A valine flanked by two prolines sat at the heart of this site on tRNA 2-thiouridine synthesizing protein A from Actinomycetes. Nearby strands and the target's N-terminal segment completed the surface, and the binder was a 118-residue nanobody. Every structure and outcome here reflects a computed view of the interface, with nothing measured at the bench.

Target sequence: MDAQVSPVVLDGGDRRCVVLLIELRKLIATLPPGALVHLIATDPAAPLDLPAWCHLTGHSYLGPVPGDRPTYAVEVTPDATPTDAKHPWRPTP

Starting nanobody: QVQLQESGGGLVQPGGSLRLSCAASGFPIYHHQMSWVRQAPGEGREWVSSIFVQHGVTYYADSVKGRFTIARDNVKNTLYLLMDSLKSDDTAVYYCARVNPYGEYDSWGQGTQVTVSS

Modelled complex:
Amino acid sequence: MDAQVSPVVLDGGDRRCVVLLIELRKLIATLPPGALVHLIATDPAAPLDLPAWCHLTGHSYLGPVPGDRPTYAVEVTPDATPTDAKHPWRPTP
Amino acid sequence: QVQLQESGGGLVQPGGSLRLSCAASGFPIYHHQMSWVRQAPGEGREWVSSIFVQHGVTYYADSVKGRFTIARDNVKNTLYLLMDSLKSDDTAVYYCARVNPYGEYDSWGQGTQVTVSS
């Protein structure tokens, strides 16, 4: 019998990926490991930046999901590398 | 080797029900997004339903929402599609597929025929 996880939605709208990643970082800080985030993002850079950011931090990029707007799934992982609050591409060991 | 094998298709009257199964081997479905996709005669493939198996998060095409249920059994490594209130428009070959993180189907089964006819 498998536990069911309810996804947490982050509606990033038309924001650029730098802003989206700042918001994603902030949301993830409130979530336990194993949580699933559905990030809604129309920036065409999102499917490039999200996997790269997940690689940088250690979170899991699960890819696009079905929906009316472009939506991408990310799983929160334990012991991920945090990033700076204002500079999402800057790791803070 | 990664293999997906569908079963459970058949001939059913409108309003009827069927349960499709997809037995997976060579990988645990637990870690993957899995999908059902169907193809009616003369049509392209149409996405039906998906699940992130580990998380239990499910997605449905509008055309099947409320009538179909995607499910899984991690012990048997098997994906299911429970189909209720079947209509003639549901007639198709139904495929089970594994989805990679780029949204592409990287493994397919051979399909199982569902025919809804009076």

Numbering runs sequentially along each chain, not by an antibody scheme, and residues belong to the binder unless marked as the target's. At the start, CDR2 supplied most of the interface. F52 lay against target L62, V65 and A73, and Y59 against target H38, V65 and P66. H55 hydrogen-bonded to target V5 and E75, V57 touched target P7 and L36, and framework W47 rested on target P66.

The first variant was P101→T in CDR3, where the proline only grazed target Y61 through P64. Predicted affinity increased over the start, and this became the current lead. The threonine packed against target L62, perhaps because removing the proline ring let the loop settle onto the strand.

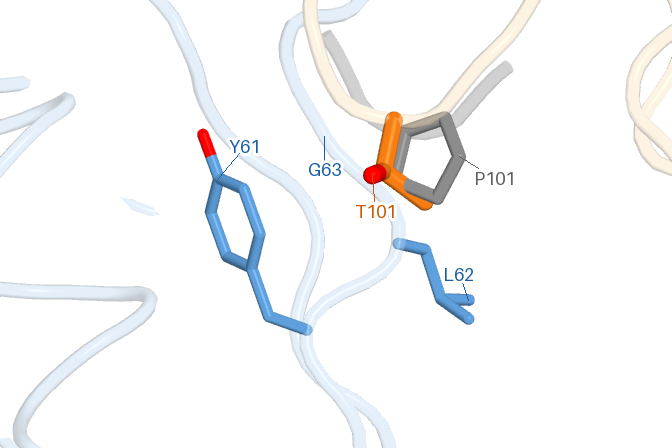
P101→T beside target Y61, L62 and G63, with the old side chain in gray, the new one in orange and target residues in blue. Each close-up shows one of several predicted models, with close polar atoms joined by dashes; a bond that most other predictions lack is treated as absent in the text.

T101→G removed the side chain resting on target L62. The computed binding call was a loss, so threonine stayed. The glycine made only faint contact, the pose shifted, H55 parted from target V5, and F52 from target V65. A side chain here probably helped hold the nanobody in register.

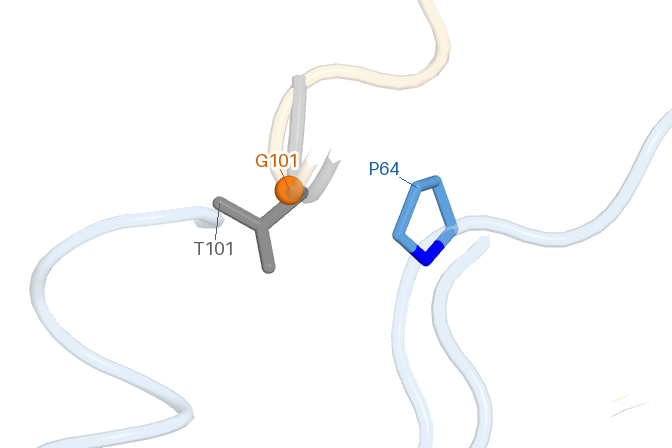
T101→G near target P64, with the old binder laid onto the new pose.

F52→W + H55→Y + G103→Q altered the ring on target L62, V65 and A73, the histidine on target V5 and E75, and a CDR3 glycine skimming target P64. The modelled grip was greatly loosened. No reliable pose emerged; the larger rings may have crowded the interface, but no single substitution could be blamed.

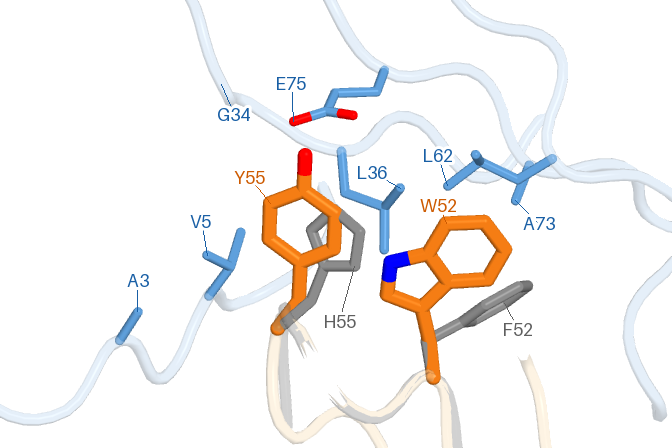
H55→Y and F52→W laid onto the earlier pose, among target V5, L36, L62, A73 and E75.

Y59→I + Y102→F + G103→A replaced the tyrosine hydrogen-bonded to target H38 and two CDR3 residues brushing target P64. Taken together, they appeared to strongly disfavor predicted binding. The binder could not be placed with confidence. Isoleucine lacks both the ring and the hydroxyl of Y59, a plausible cause that was not isolated.

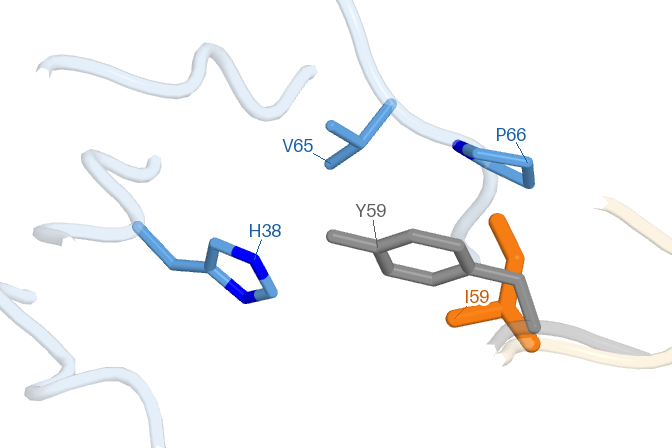
Y59→I laid onto the earlier pose, beside target H38, V65 and P66.

In Q33→E + Q54→R + T58→R, CDR1 Q33 had lightly touched target L62, P64 and P66, while in CDR2 Q54 grazed target E75 and T58 had no stable partner. Predicted affinity decreased sharply against the current lead. No dependable pose was available to explain this, though a carboxylate at 33 might sit poorly among apolar side chains and backbone carbonyls.

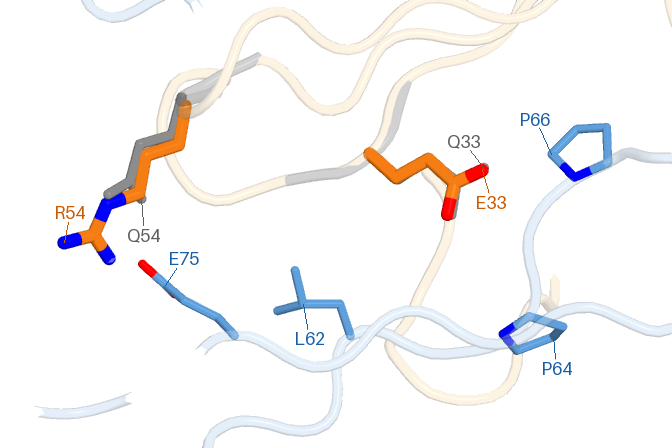
Q33→E and Q54→R laid onto the earlier pose, near target L62, P64, P66 and E75.

Q54→R + G56→N + Y102→A changed residues in marginal contact with target E75, Q4 and P64, respectively. The computed call was a gain, and all three were carried forward. R54 formed a salt bridge with target E75, N56 packed against target Q4 and hydrogen-bonded to it through its own backbone, and A102 stayed peripheral. Framework R72 also paired with target D2. Matching the site's acidic groups probably helped, although the credit could not be divided.

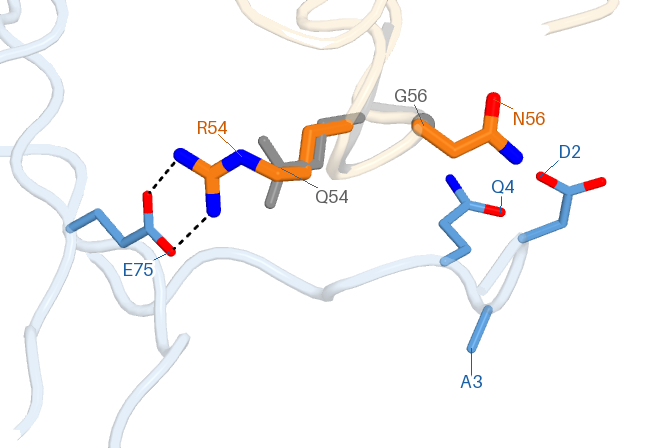
G56→N and Q54→R with target D2, A3, Q4 and E75.

F52→Y added a hydroxyl to the ring lying on target L62, V65 and A73. The predicted grip was much looser. The tyrosine hydrogen-bonded to the backbone of target L62, G63 and P64 but no longer packed against target V65. Those bonds apparently did not repay the lost packing and the cost of burying a polar group.

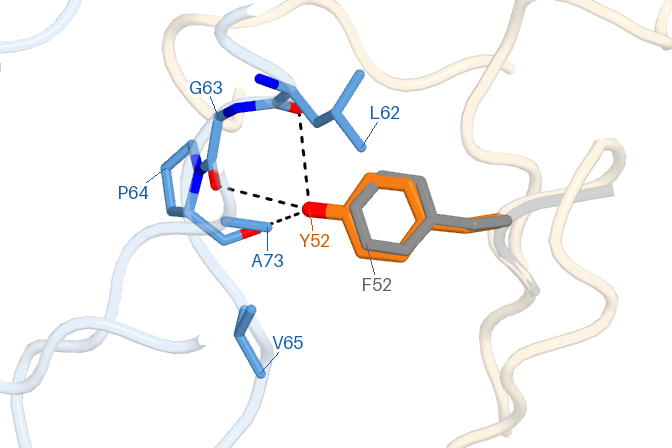
F52→Y among target L62, G63, P64, V65 and A73.

F52→L put a smaller, aliphatic side chain on the same apolar patch. On its own, it appeared to strongly favor predicted binding, and it entered the current lead. Leucine kept only the packing on target V65. Meanwhile Q33 gained a hydrogen bond to the backbone of target P64 and S50 reached target P66, though H55 stopped packing against target E75. Less bulk may have let the neighbors draw closer.

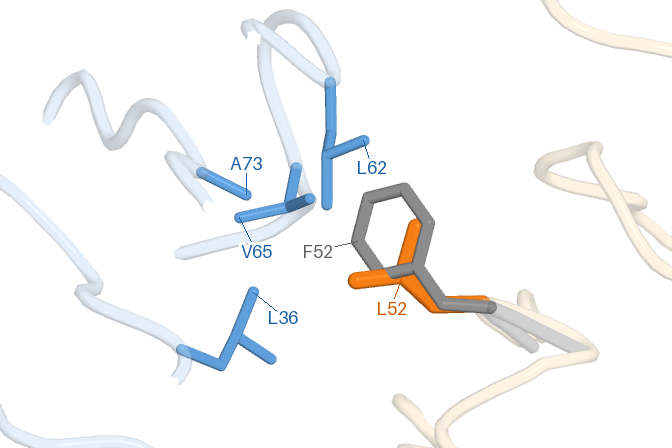
F52→L among target L36, L62, V65 and A73.

S50→K lengthened the small CDR2 residue touching target P66. Modelled affinity decreased, and serine was retained. Lysine kept that contact and bonded to the backbone of target P64, while Q33 switched from there to target L62 and H55 lost its packing on target L36. The lysine seemed to displace an existing partner while bringing charge into a confined space.

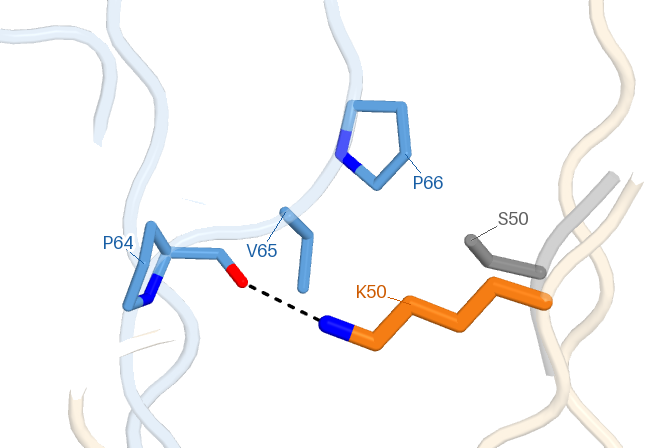
S50→K beside target P64, V65 and P66.

R54→G + N56→H + Y59→F replaced the arginine paired with target E75, the asparagine now touching target Q4 and the backbone of target D2, and the tyrosine bonded to target H38. The binding prediction was a heavy loss. No trustworthy pose remained, possibly because several polar anchors were removed at once.

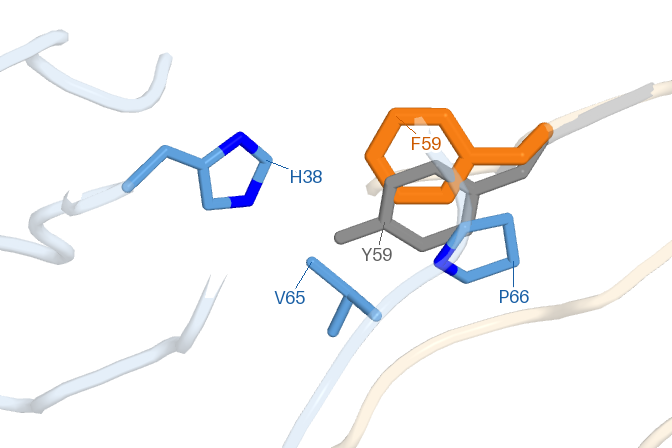
Y59→F laid onto the earlier pose, beside target H38, V65 and P66.

CDR3 was altered by G103→P, at a glycine that just reached target P64. The computed grip weakened greatly. Proline found no lasting contact, T101 left target L62 and S50 left target P66, despite new contacts from Q33, L52 and R54. The loop may have needed a backbone shape that proline cannot adopt.

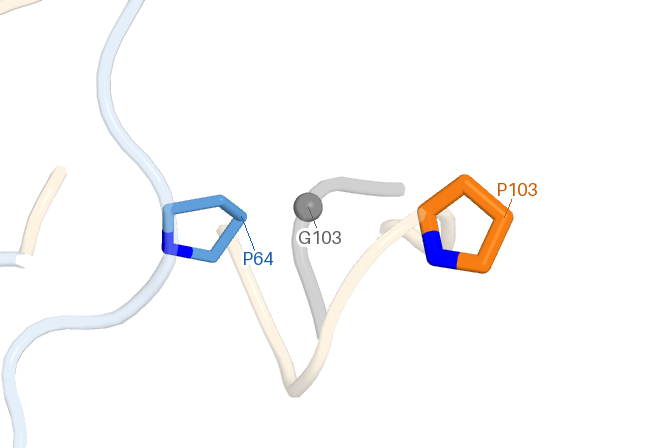
G103→P near target P64.

L52→V shortened the side chain resting on target V65. Taken alone, it appeared to strongly disfavor binding in the prediction. Valine only skimmed target L62 and V65, and added packing between R72 and target D2 did not compensate. Set beside phenylalanine and tyrosine, this suggested a narrow preference for an apolar group with leucine's reach.

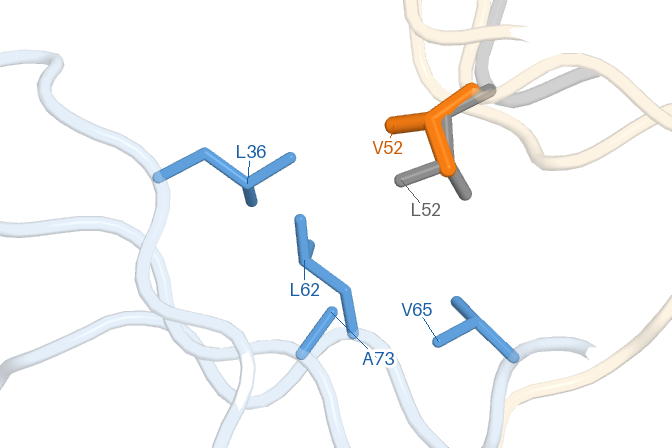
L52→V among target L36, L62, V65 and A73.

Q33→Y replaced the amide bonded to the backbone of target P64. Predicted affinity fell far below that of the current lead. The ring made only glancing contact with target P64 through P66, and both S50 and L52 lost their packing on that loop. Its bulk probably held the surfaces apart.

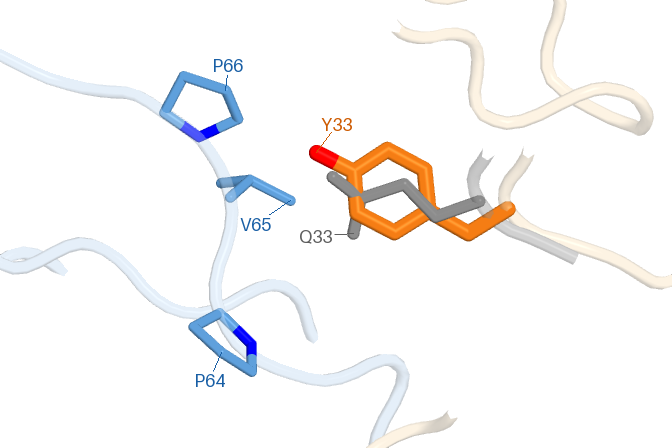
Q33→Y beside target P64, V65 and P66.

L52→Y + R54→Y + A102→Y placed tyrosines where the binder had packed against target V65, paired with target E75 and brushed target P64. The computed call was a large loss. The pose was too uncertain to read, but the result was consistent with the earlier tyrosine at 52 and with removal of a salt bridge.

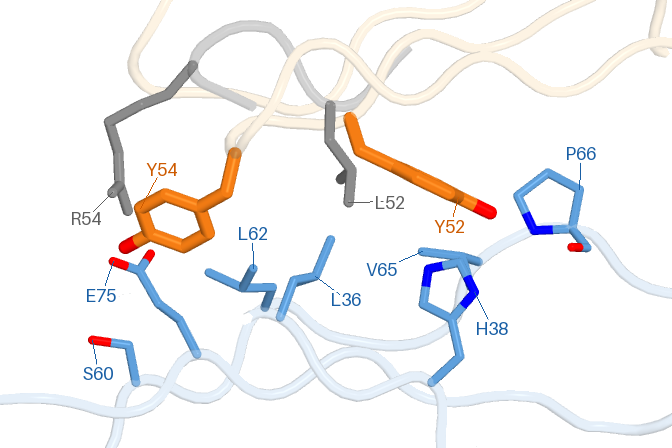
L52→Y and R54→Y laid onto the earlier pose, among target L36, H38, L62, V65 and E75.

Q33→W + N56→Q + A102→Y altered the residues bonded to the target backbone at P64 and D2, along with the alanine near target P64. The modelled grip slackened markedly. Q56 preserved the asparagine's contacts and Y102 remained marginal. W33 bonded to the backbone of target L62 and covered target V65 and P66, but L52 and S50 lost their hold there, again suggesting that a ring at 33 competed with its neighbors.

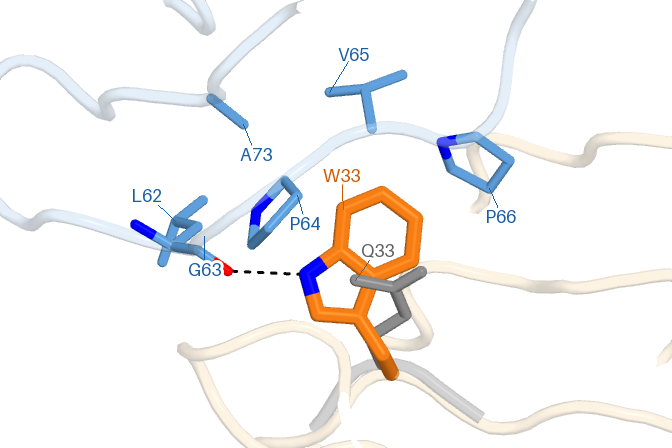
Q33→W beside target L62 through P66 and A73.

Q33→F + H55→N + N56→Y changed the partners of the target backbone at P64, V5 and D2; H55 had also contacted target L36 and E75. As a set, they appeared to strongly disfavor predicted binding. F33 packed against target V65, Y56 against target D2, and N55 kept only the bond to target E75. The backbone hydrogen bonds vanished along with the S50 and L52 packing, and any of these losses could have mattered.

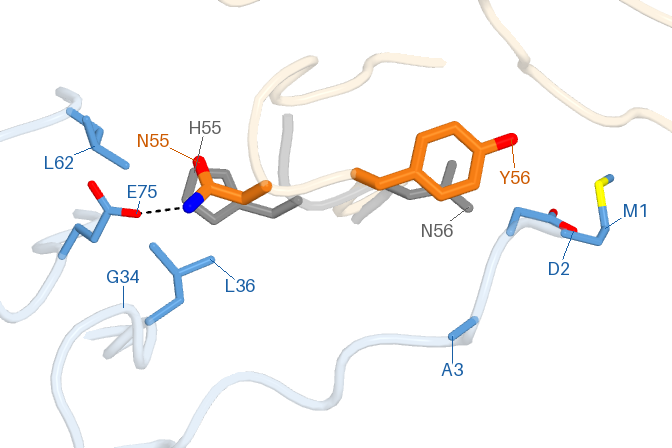
H55→N and N56→Y near target M1, D2, A3, L36 and E75.

H32→A trimmed a CDR1 residue with no consistent target contact. Predicted affinity was roughly maintained, and the current lead was kept. Alanine likewise had no partner, and although H55 regained packing on target E75, position 32 seemed to lie outside the working interface.

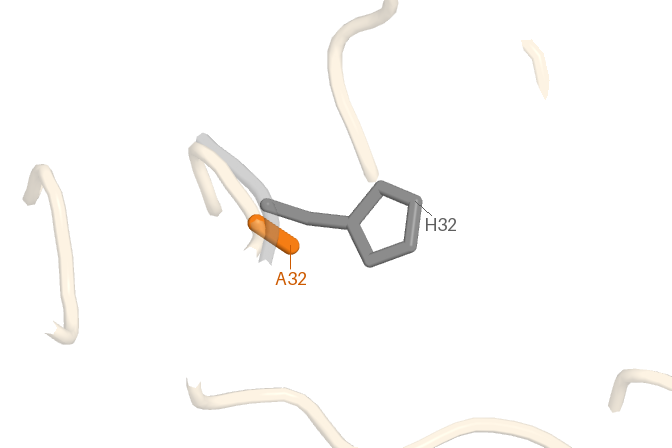
H32→A, with no target residue close enough to be drawn.

The best design overall was the one produced by F52→L. It carried F52→L + Q54→R + G56→N + P101→T + Y102→A, had a confidently modelled interface, and was predicted to bind far better than the start.

Final nanobody: QVQLQESGGGLVQPGGSLRLSCAASGFPIYHHQMSWVRQAPGEGREWVSSILVRHNVTYYADSVKGRFTIARDNVKNTLYLLMDSLKSDDTAVYYCARVNTAGEYDSWGQGTQVTVSS

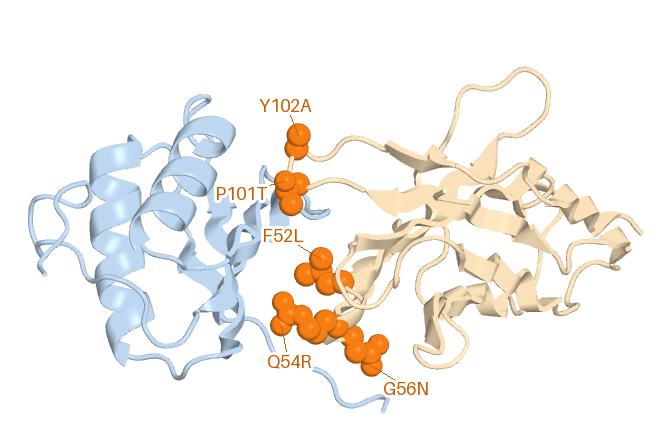
The whole final complex, with the target in pale blue, the binder in pale orange and side chains that differ from the start as orange spheres.

Against this target, the predictions favored a close fit around the target's P64–V65–P66 loop: leucine at 52 on the valine, glutamine at 33 bonded to the backbone, and a small serine at 50 joining W47 on target P66. Threonine at 101 covered target Y61 and L62, with glycine preferred at 103. Around this core, the favored design had Y59 bonded to target H38, H55 and N56 bonded to the target's N-terminal backbone, and R54 and R72 facing target E75 and D2, although none of those binder positions was varied alone.

The predictions argued against aromatic rings at 33 or 52, a side chain as short as valine at 52, lysine at 50, glycine at 101 and proline at 103. New hydrogen bonds did not improve predicted binding when they came at the expense of the existing fit on the target's central loop.